Q: A tryptophan sits in a loop at the site of interest on this target, an FCP1 homology domain-containing protein from Acinetobacter.

The target sequence, possibly a single domain: MILLLDIDGVLETSPSWKKPEFLEDKFYKFNESSLKNLIEIIDKINPEIILTTTHRVNYNLMEWNQIFELRGIHVGKISKINDVKKAIDIKKRNVEIEEWFSNNRTAEFLILDDDKSLNELTDNLKNHWIQIDAMLGITESIKNQILEKINNFNYR

The starting minibinder, 82 residues long: MSRRRRRQIRELREFFRRVRRLPNYIFYILLFFLEDNGNPELFDEFFDDPDDDFDDEEFFEYLAEFFEENGLDFDEFLERFR

Folding the sequences together gives this model.
Amino acid sequence: MILLLDIDGVLETSPSWKKPEFLEDKFYKFNESSLKNLIEIIDKINPEIILTTTHRVNYNLMEWNQIFELRGIHVGKISKINDVKKAIDIKKRNVEIEEWFSNNRTAEFLILDDDKSLNELTDNLKNHWIQIDAMLGITESIKNQILEKINNFNYR
Amino acid sequence: MSRRRRRQIRELREFFRRVRRLPNYIFYILLFFLEDNGNPELFDEFFDDPDDDFDDEEFFEYLAEFFEENGLDFDEFLERFR
């Protein structure tokens, strides 16, 4: 099971233009509800996490593991959606996900993202999108939707 | 505001329209830019007088004015997004 995971608007839910909070590693403090719900999802399904966040260009995978571990997130496998090295070279989210899917033909994935460009996904990819409200992050309701969708993959 | 600065603001706005990112990414880069320039206290000052209902254009104008008032190099800042 793969989770394509964004951070801004999913784990970090700042109101527009307000000062964000940081932990001692100089990365964002995550929304407490999103963090709790993500940890429960990971504990239940042990997913592979693929980072889609723009922040992915600023850290290697060892550093990403340290960022997650400091926040209580323990993931068996983490990777990045592509090898883009500079923020200026990052494309629209829908384009990057379409390109990833064209090279990674799998049916067992979900997209956890608030980015509205995902309305432009092809219908089969859009069915894998769990649309997050950027102000709320991963709510209990969103967690339940994720777990229900994963259960449906198992009992098609 | 100079013609060069207006062009720089348009480039930054176009970047964020193209990638549809939340403003948090700008704040993340701003924090490290100010620390690298020896001015970490300016990060708190940037937020001392925020208008919570800025639209995107008002925000980028505020950002450009903040750089000018504090003698910060906006070209160097924009390179962080490249």

What is known about the pair?

A: The model cannot place the starting binder with confidence. All structures and outcomes here are computed, not measured, with each effect resting on how a structure prediction model rates the interface.

Q: The first step is Pro23Phe, in the binder's second helix. What happens?

A: Predicted binding is about the same. The pose stays uncertain, so no contacts can be read.

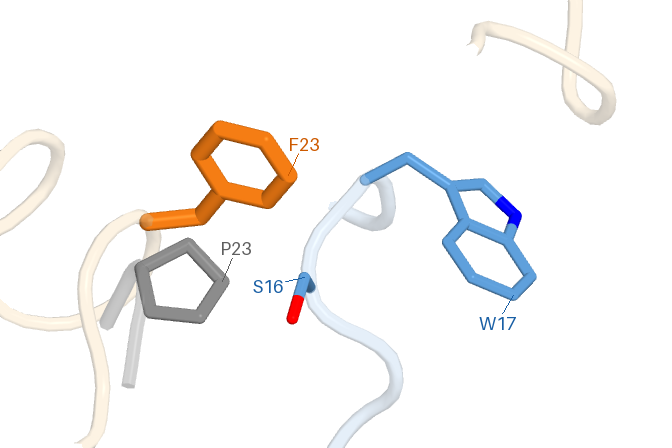
Pro23Phe near target Ser16 and Trp17, with the old side chain gray, the new one orange and target residues blue. Here and below, any dashes link polar atoms that lie close in one sampled model; the text counts only contacts that most of the models share.

Q: And Phe27Tyr, a turn further along?

A: The added hydroxyl makes no real predicted difference, and the pose remains unsettled. The starting sequence is still the working design.

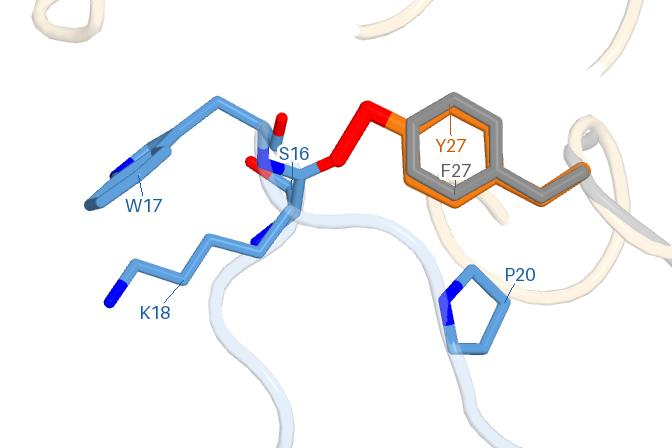
Phe27Tyr near target Trp17 and Pro20.

Q: What about Phe32Arg, in the same helix?

A: It is predicted to stabilize the complex and is kept. A pose emerges in which Arg32 hydrogen-bonds to target Tyr59, a bond phenylalanine's side chain cannot make, which may help fix the orientation.

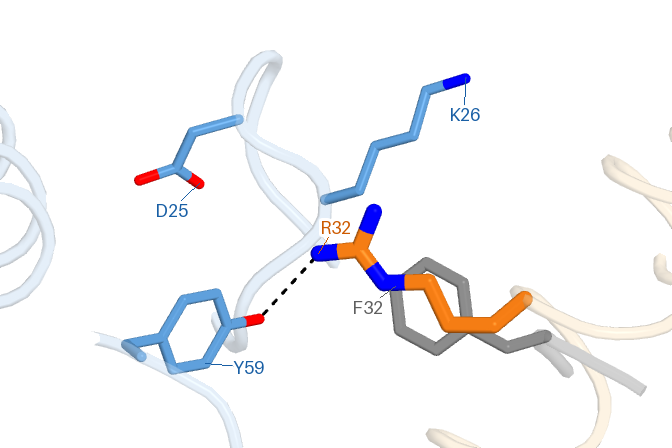
Phe32Arg beside target Lys26 and Tyr59.

Q: Binder Phe43 now lies against target Lys19, Pro20 and Phe22, and binder Phe54 against target Trp17. What does Phe43Leu/Phe54Leu do?

A: This version is less likely to bind, by the model, and is dropped. The pose becomes uncertain again. Leucine may cover these surfaces less well than a ring, though the two mutations cannot be separated.

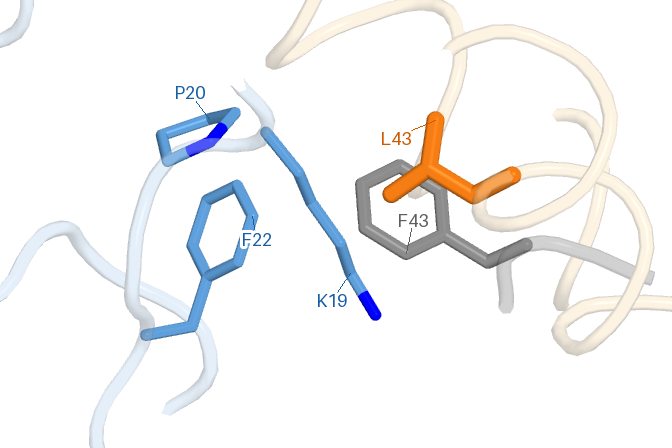
Phe43Leu near target Lys19, Pro20 and Phe22.

Q: Binder Tyr28 nestles among target Phe27, Tyr28, His55 and Tyr59, hydrogen-bonding to the last. How does Tyr28Ser fare?

A: It is predicted to destabilize the complex, and no reliable pose survives. Serine keeps a hydroxyl but probably lacks the bulk and reach for this aromatic cluster.

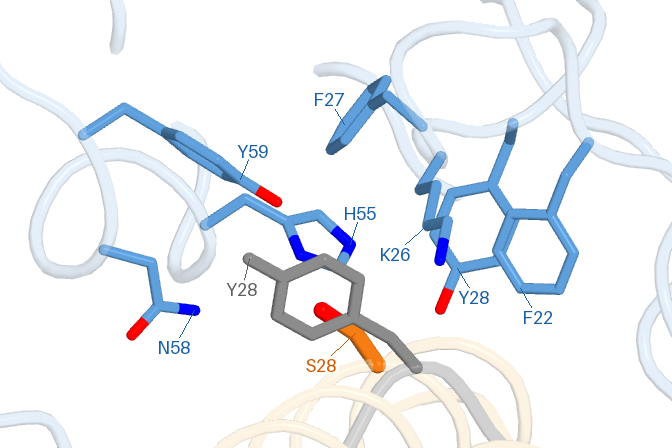
Tyr28Ser near target Phe27, Tyr28, His55 and Tyr59.

Q: Binder Phe27 touches target Trp17 and Pro20, while binder Asp56 hydrogen-bonds to that tryptophan. What of Phe27Met/Asp56Trp?

A: Binding becomes less likely, by the model, and the placement is again unclear. Disturbing Trp17's partners may be the cause, but neither mutation is isolated.

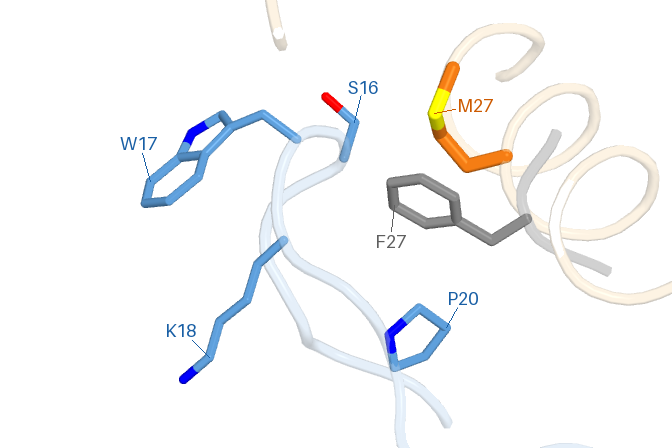
Phe27Met near target Trp17 and Pro20.

Q: Binder Leu31 rests against target Phe22. What follows from Leu31Tyr?

A: The model finds binding more likely, so this becomes the working design. Tyr31 reaches both Phe22 and Lys26 of the target, plausibly because a broad ring can meet another ring and a lysine's hydrocarbon stem together.

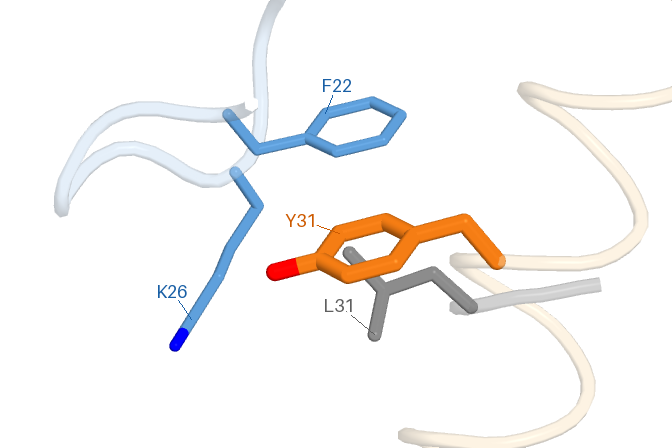
Leu31Tyr beside target Phe22 and Lys26.

Q: And Tyr31Met, against those same residues?

A: A less stable complex is predicted, so tyrosine stays. Methionine still touches both, but binder Arg32 loses its hold on target Lys26 and Tyr59. A rigid ring may support this patch better.

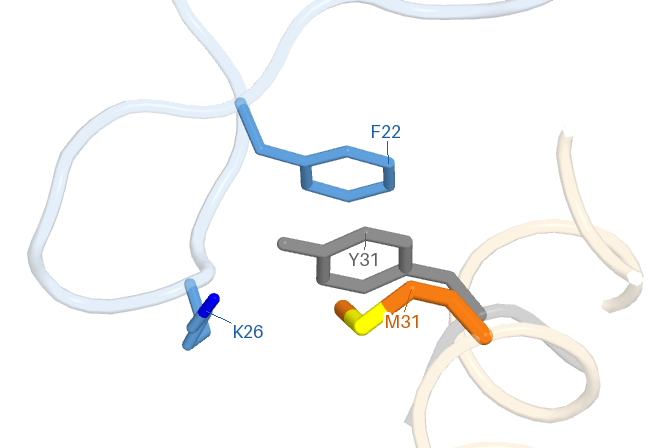
Tyr31Met beside target Phe22 and Lys26.

Q: Next is Arg13Leu/Arg21Asp/Tyr31Phe/Phe54Val. In the binder, Arg13 has no lasting contact, Arg21 forms salt bridges with target Asp6 and Asp113 to Asp115, Tyr31 sits as before, and Phe54 grazes target Trp17.

A: Predicted stability hardly moves, and the working design stands. Phe31 keeps the tyrosine's partners, while the other new residues make no lasting contact. The salt bridges seem dispensable, unless other changes mask their loss.

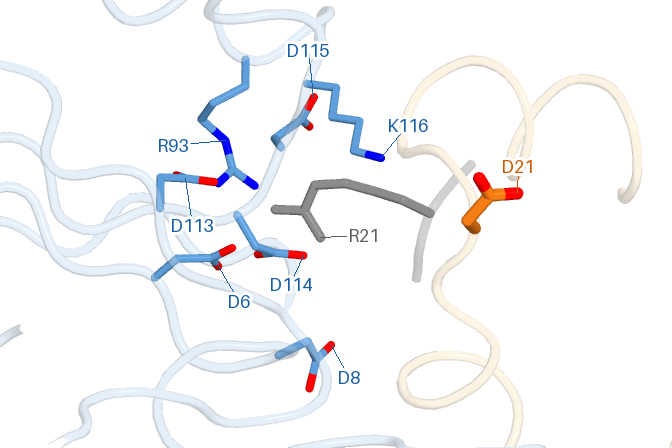
Arg21Asp near target Asp6, Asp113, Asp114 and Asp115.

Q: Arg21Lys/Arg82Thr changes that same arginine and the binder's last residue, which brushes target Lys86 and Ile88. Any effect?

A: Binding is about as likely, by the model, and neither is adopted. Lys21 still pairs with target Asp6 and Asp114, as its charge would suggest, and Thr82 stays marginal.

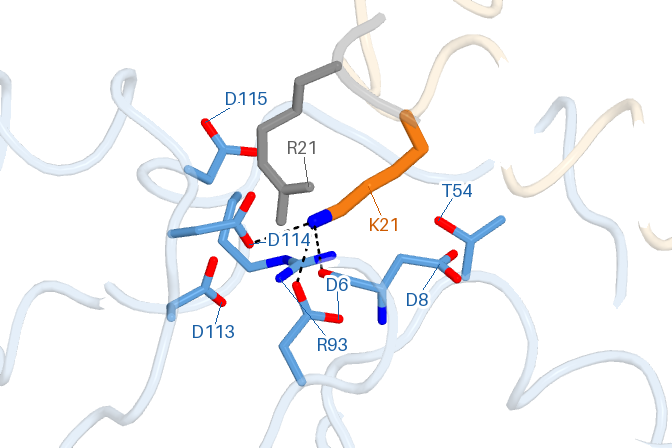
Arg21Lys near target Asp6, Asp8 and Asp114.

Q: What about Arg21His/Phe27Lys, with the arginine in its acidic patch and the phenylalanine against target Trp17 and Pro20?

A: Together they are predicted to stabilize the complex, and both carry forward. His21 hydrogen-bonds to target Asp114 and the backbone of Asp8. Lys27 bonds to the target backbone at Pro15, Ser16 and Lys18, whose carbonyls would suit its amine. Either could be responsible.

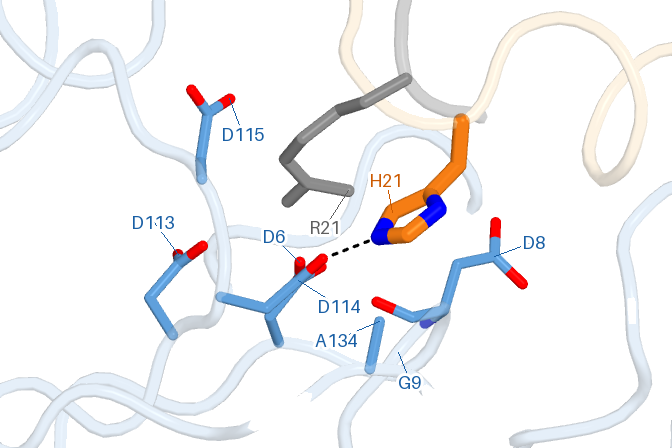
Arg21His near target Asp8 and Asp114.

Q: Then comes Tyr28Phe/Glu35Gly/Phe43Tyr/Phe59Val. Binder Tyr28 bonds to target Tyr59, Glu35 pairs with target Lys26, Phe43 covers the target's Pro20 region, and Phe59 touches target Trp17.

A: The model makes this set less likely to bind, and it is discarded. Tyr43 and Val59 keep their partners, but the Tyr59 bond from position 28 and the salt bridge vanish. Those losses may matter, as may glycine's tendency to loosen a helix.

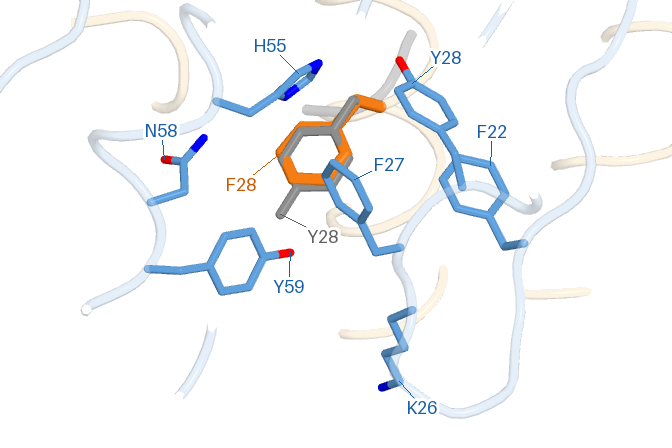
Tyr28Phe among target Phe27, His55, Asn58 and Tyr59.

Q: What about Leu22Asn/Asn24His/Lys27Val/Asp52Pro? Binder Leu22 has no regular partner, Asn24 touches target Asp8 and bonds through its backbone to target Tyr28, Lys27 holds the target's loop backbone, and Asp52 skims target Trp17.

A: The set is predicted to stabilize the complex and joins the working design. Asn22 hydrogen-bonds to target Asp8, and His24 adds target Glu12 and the Ser14 backbone. Val27 fits against target Trp17 and Pro20, while the backbone at Pro52 bonds to target Lys18. Matching polar and nonpolar surfaces may explain it, with no single mutation earning the credit.

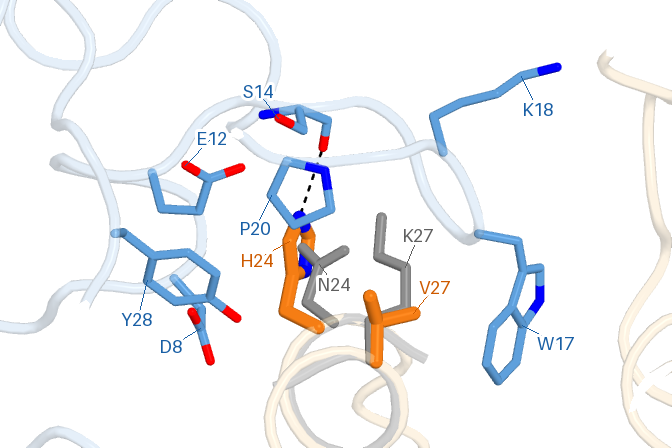
Asn24His and Lys27Val near target Asp8, Glu12, Ser14, Trp17 and Pro20.

Q: Binder Tyr25 lies against target Thr54, His55 and Ala87, hydrogen-bonding to Asn58. What does Tyr25Phe do?

A: It is predicted to destabilize the complex, so tyrosine remains. The ring keeps its neighbors and only the Asn58 bond goes, which points to the hydroxyl as useful.

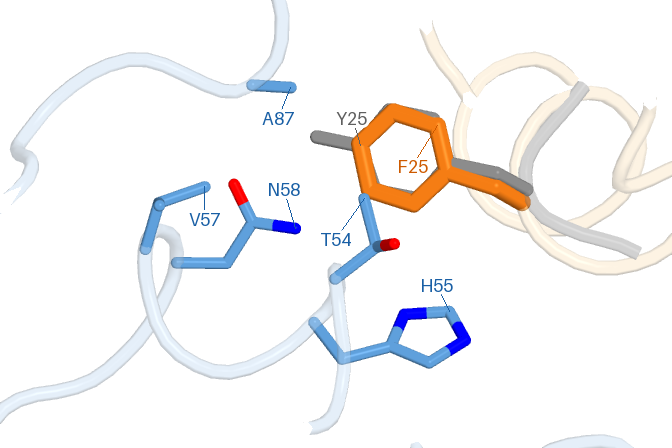
Tyr25Phe beside target Thr54, His55, Asn58 and Ala87.

Q: And Arg18Gly/Tyr31Arg/Glu35Asp/Asp56Tyr? Binder Arg18 touches target Ile88, Tyr31 and Glu35 share target Lys26, and Asp56 bonds to target Trp17.

A: This design is far less likely to bind, by the model. Gly18 and Tyr56 lose contact, Arg31 retains only target Phe22, and the shorter Asp35 scarcely reaches Lys26. Several footholds weaken at once, so the blame cannot be assigned.

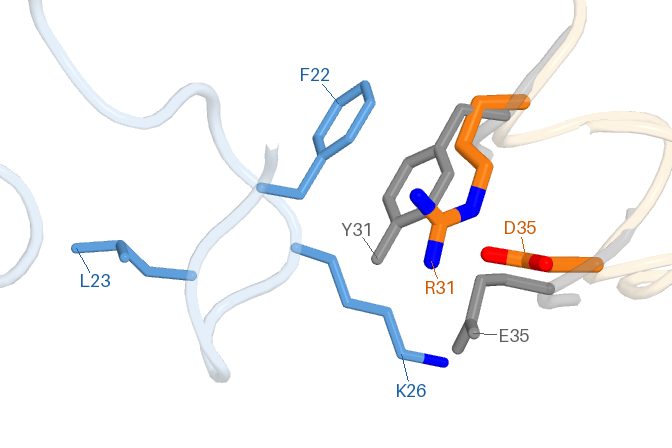
Tyr31Arg and Glu35Asp near target Phe22 and Lys26.

Q: Binder Pro23 sits against target Ser16 and Trp17, and His24 by target Asp8, Glu12 and Ser14. How does Pro23Val/His24Asn turn out?

A: The prediction is a less stable complex, and neither is kept. Asn24 bonds to Ser14 but misses Glu12, Val23 loses contact, and binder Asn22 releases Asp8. Proline suits a helix's first turn, so its removal may shift this stretch.

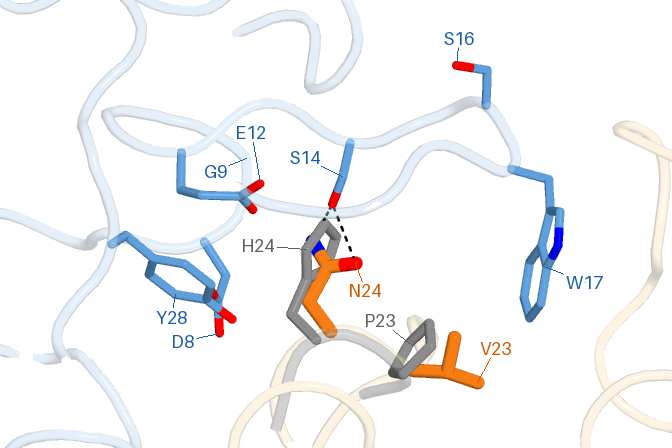
Pro23Val and His24Asn near target Asp8, Glu12, Ser16 and Trp17.

Q: What about Tyr28Lys, where the binder's ring meets target Phe27, His55 and Tyr59?

A: It is predicted to destabilize the complex greatly. Lysine still bonds to Tyr59 but leaves His55, and binder His24 loses contacts too. The bond alone seems insufficient, and a charged chain is probably a poor fit among these rings.

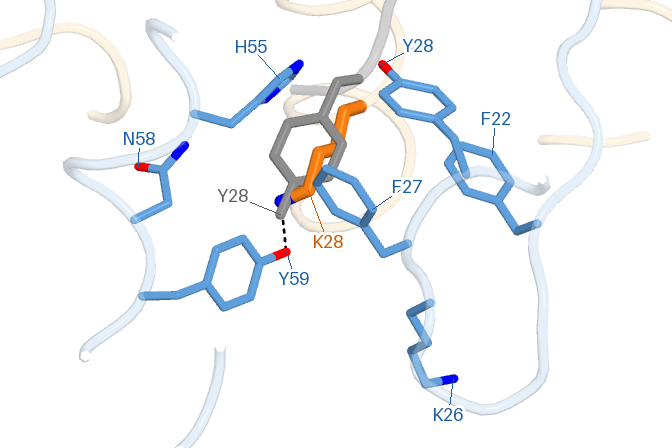
Tyr28Lys among target Phe22, Phe27, Tyr28 and Tyr59.

Q: Binder Val19, in the first helix, touches target Ala87. What comes of Val19Ala?

A: Predicted stability is essentially unchanged, and valine stays. Ala19 loses the contact, but binder Phe15 picks up Ala87, perhaps compensating.

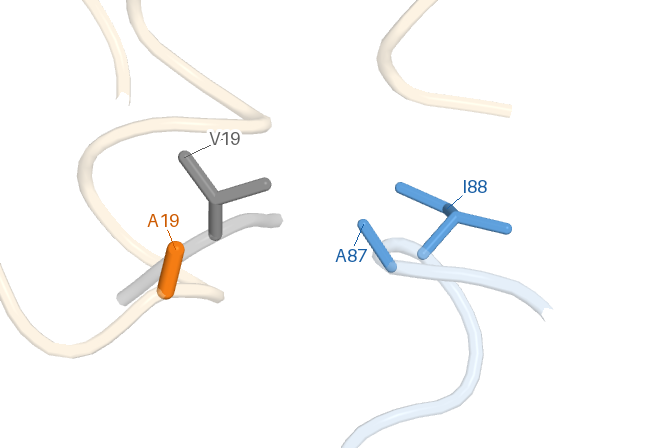
Val19Ala near target Ala87 and Ile88.

Q: And Val19Leu, at the same spot?

A: Binding is more likely, by the model, and leucine is kept. It reaches target Ile88 as well as Ala87, and binder Arg18 gains a salt bridge to target Asp89. The longer side chain probably fills this nonpolar patch better.

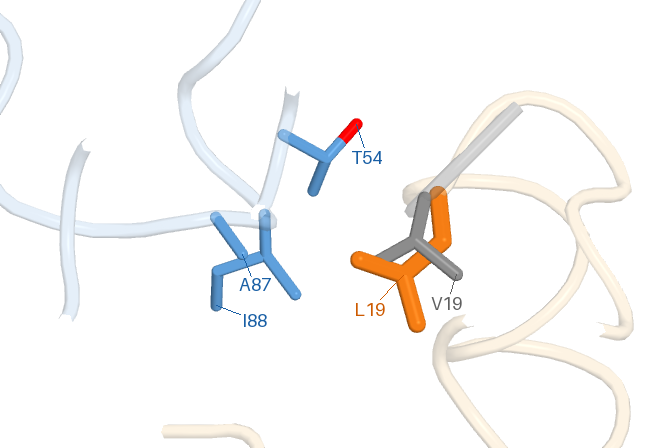
Val19Leu beside target Ala87 and Ile88.

Q: Which design is best overall?

A: This last one, which by the model is far more likely to bind than the start and has a confidently placed interface. It carries Val19Leu/Arg21His/Leu22Asn/Asn24His/Phe27Val/Leu31Tyr/Phe32Arg/Asp52Pro.

Its sequence: MSRRRRRQIRELREFFRRLRHNPHYIVYILYRFLEDNGNPELFDEFFDDPDPDFDDEEFFEYLAEFFEENGLDFDEFLERFR

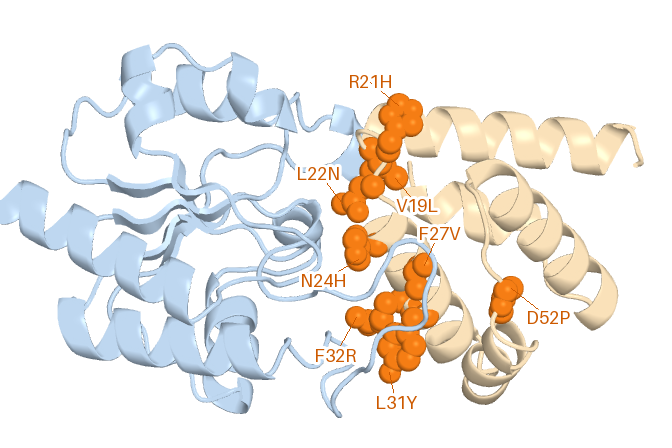
The final complex, with the target pale blue, the binder pale orange and side chains that differ from the start as orange spheres.

Q: What does this target want from a binder?

A: The predictions favor a largely nonpolar cradle for target Trp17, built from binder Phe16, Pro23, Ile26, Val27, Phe54, Phe59 and Phe60, with Asp56 supplying a hydrogen bond. Binder Phe43 and Phe47 cover the neighboring target loop, where Asp44 and Asp51 pair with its lysines.

The clearest preferences are tyrosines at binder positions 25 and 28, bonding to target Asn58 and Tyr59, an aromatic ring at 31, arginine at 32 and leucine at 19. Polar residues at 22 and 24 facing target Asp8, and a glutamate at 35 reaching target Lys26, have support only from combined mutations.

By the model, the things to avoid are a small or charged residue at 28, losing the hydroxyl at 25, and trading the ring at 31 for a flexible chain.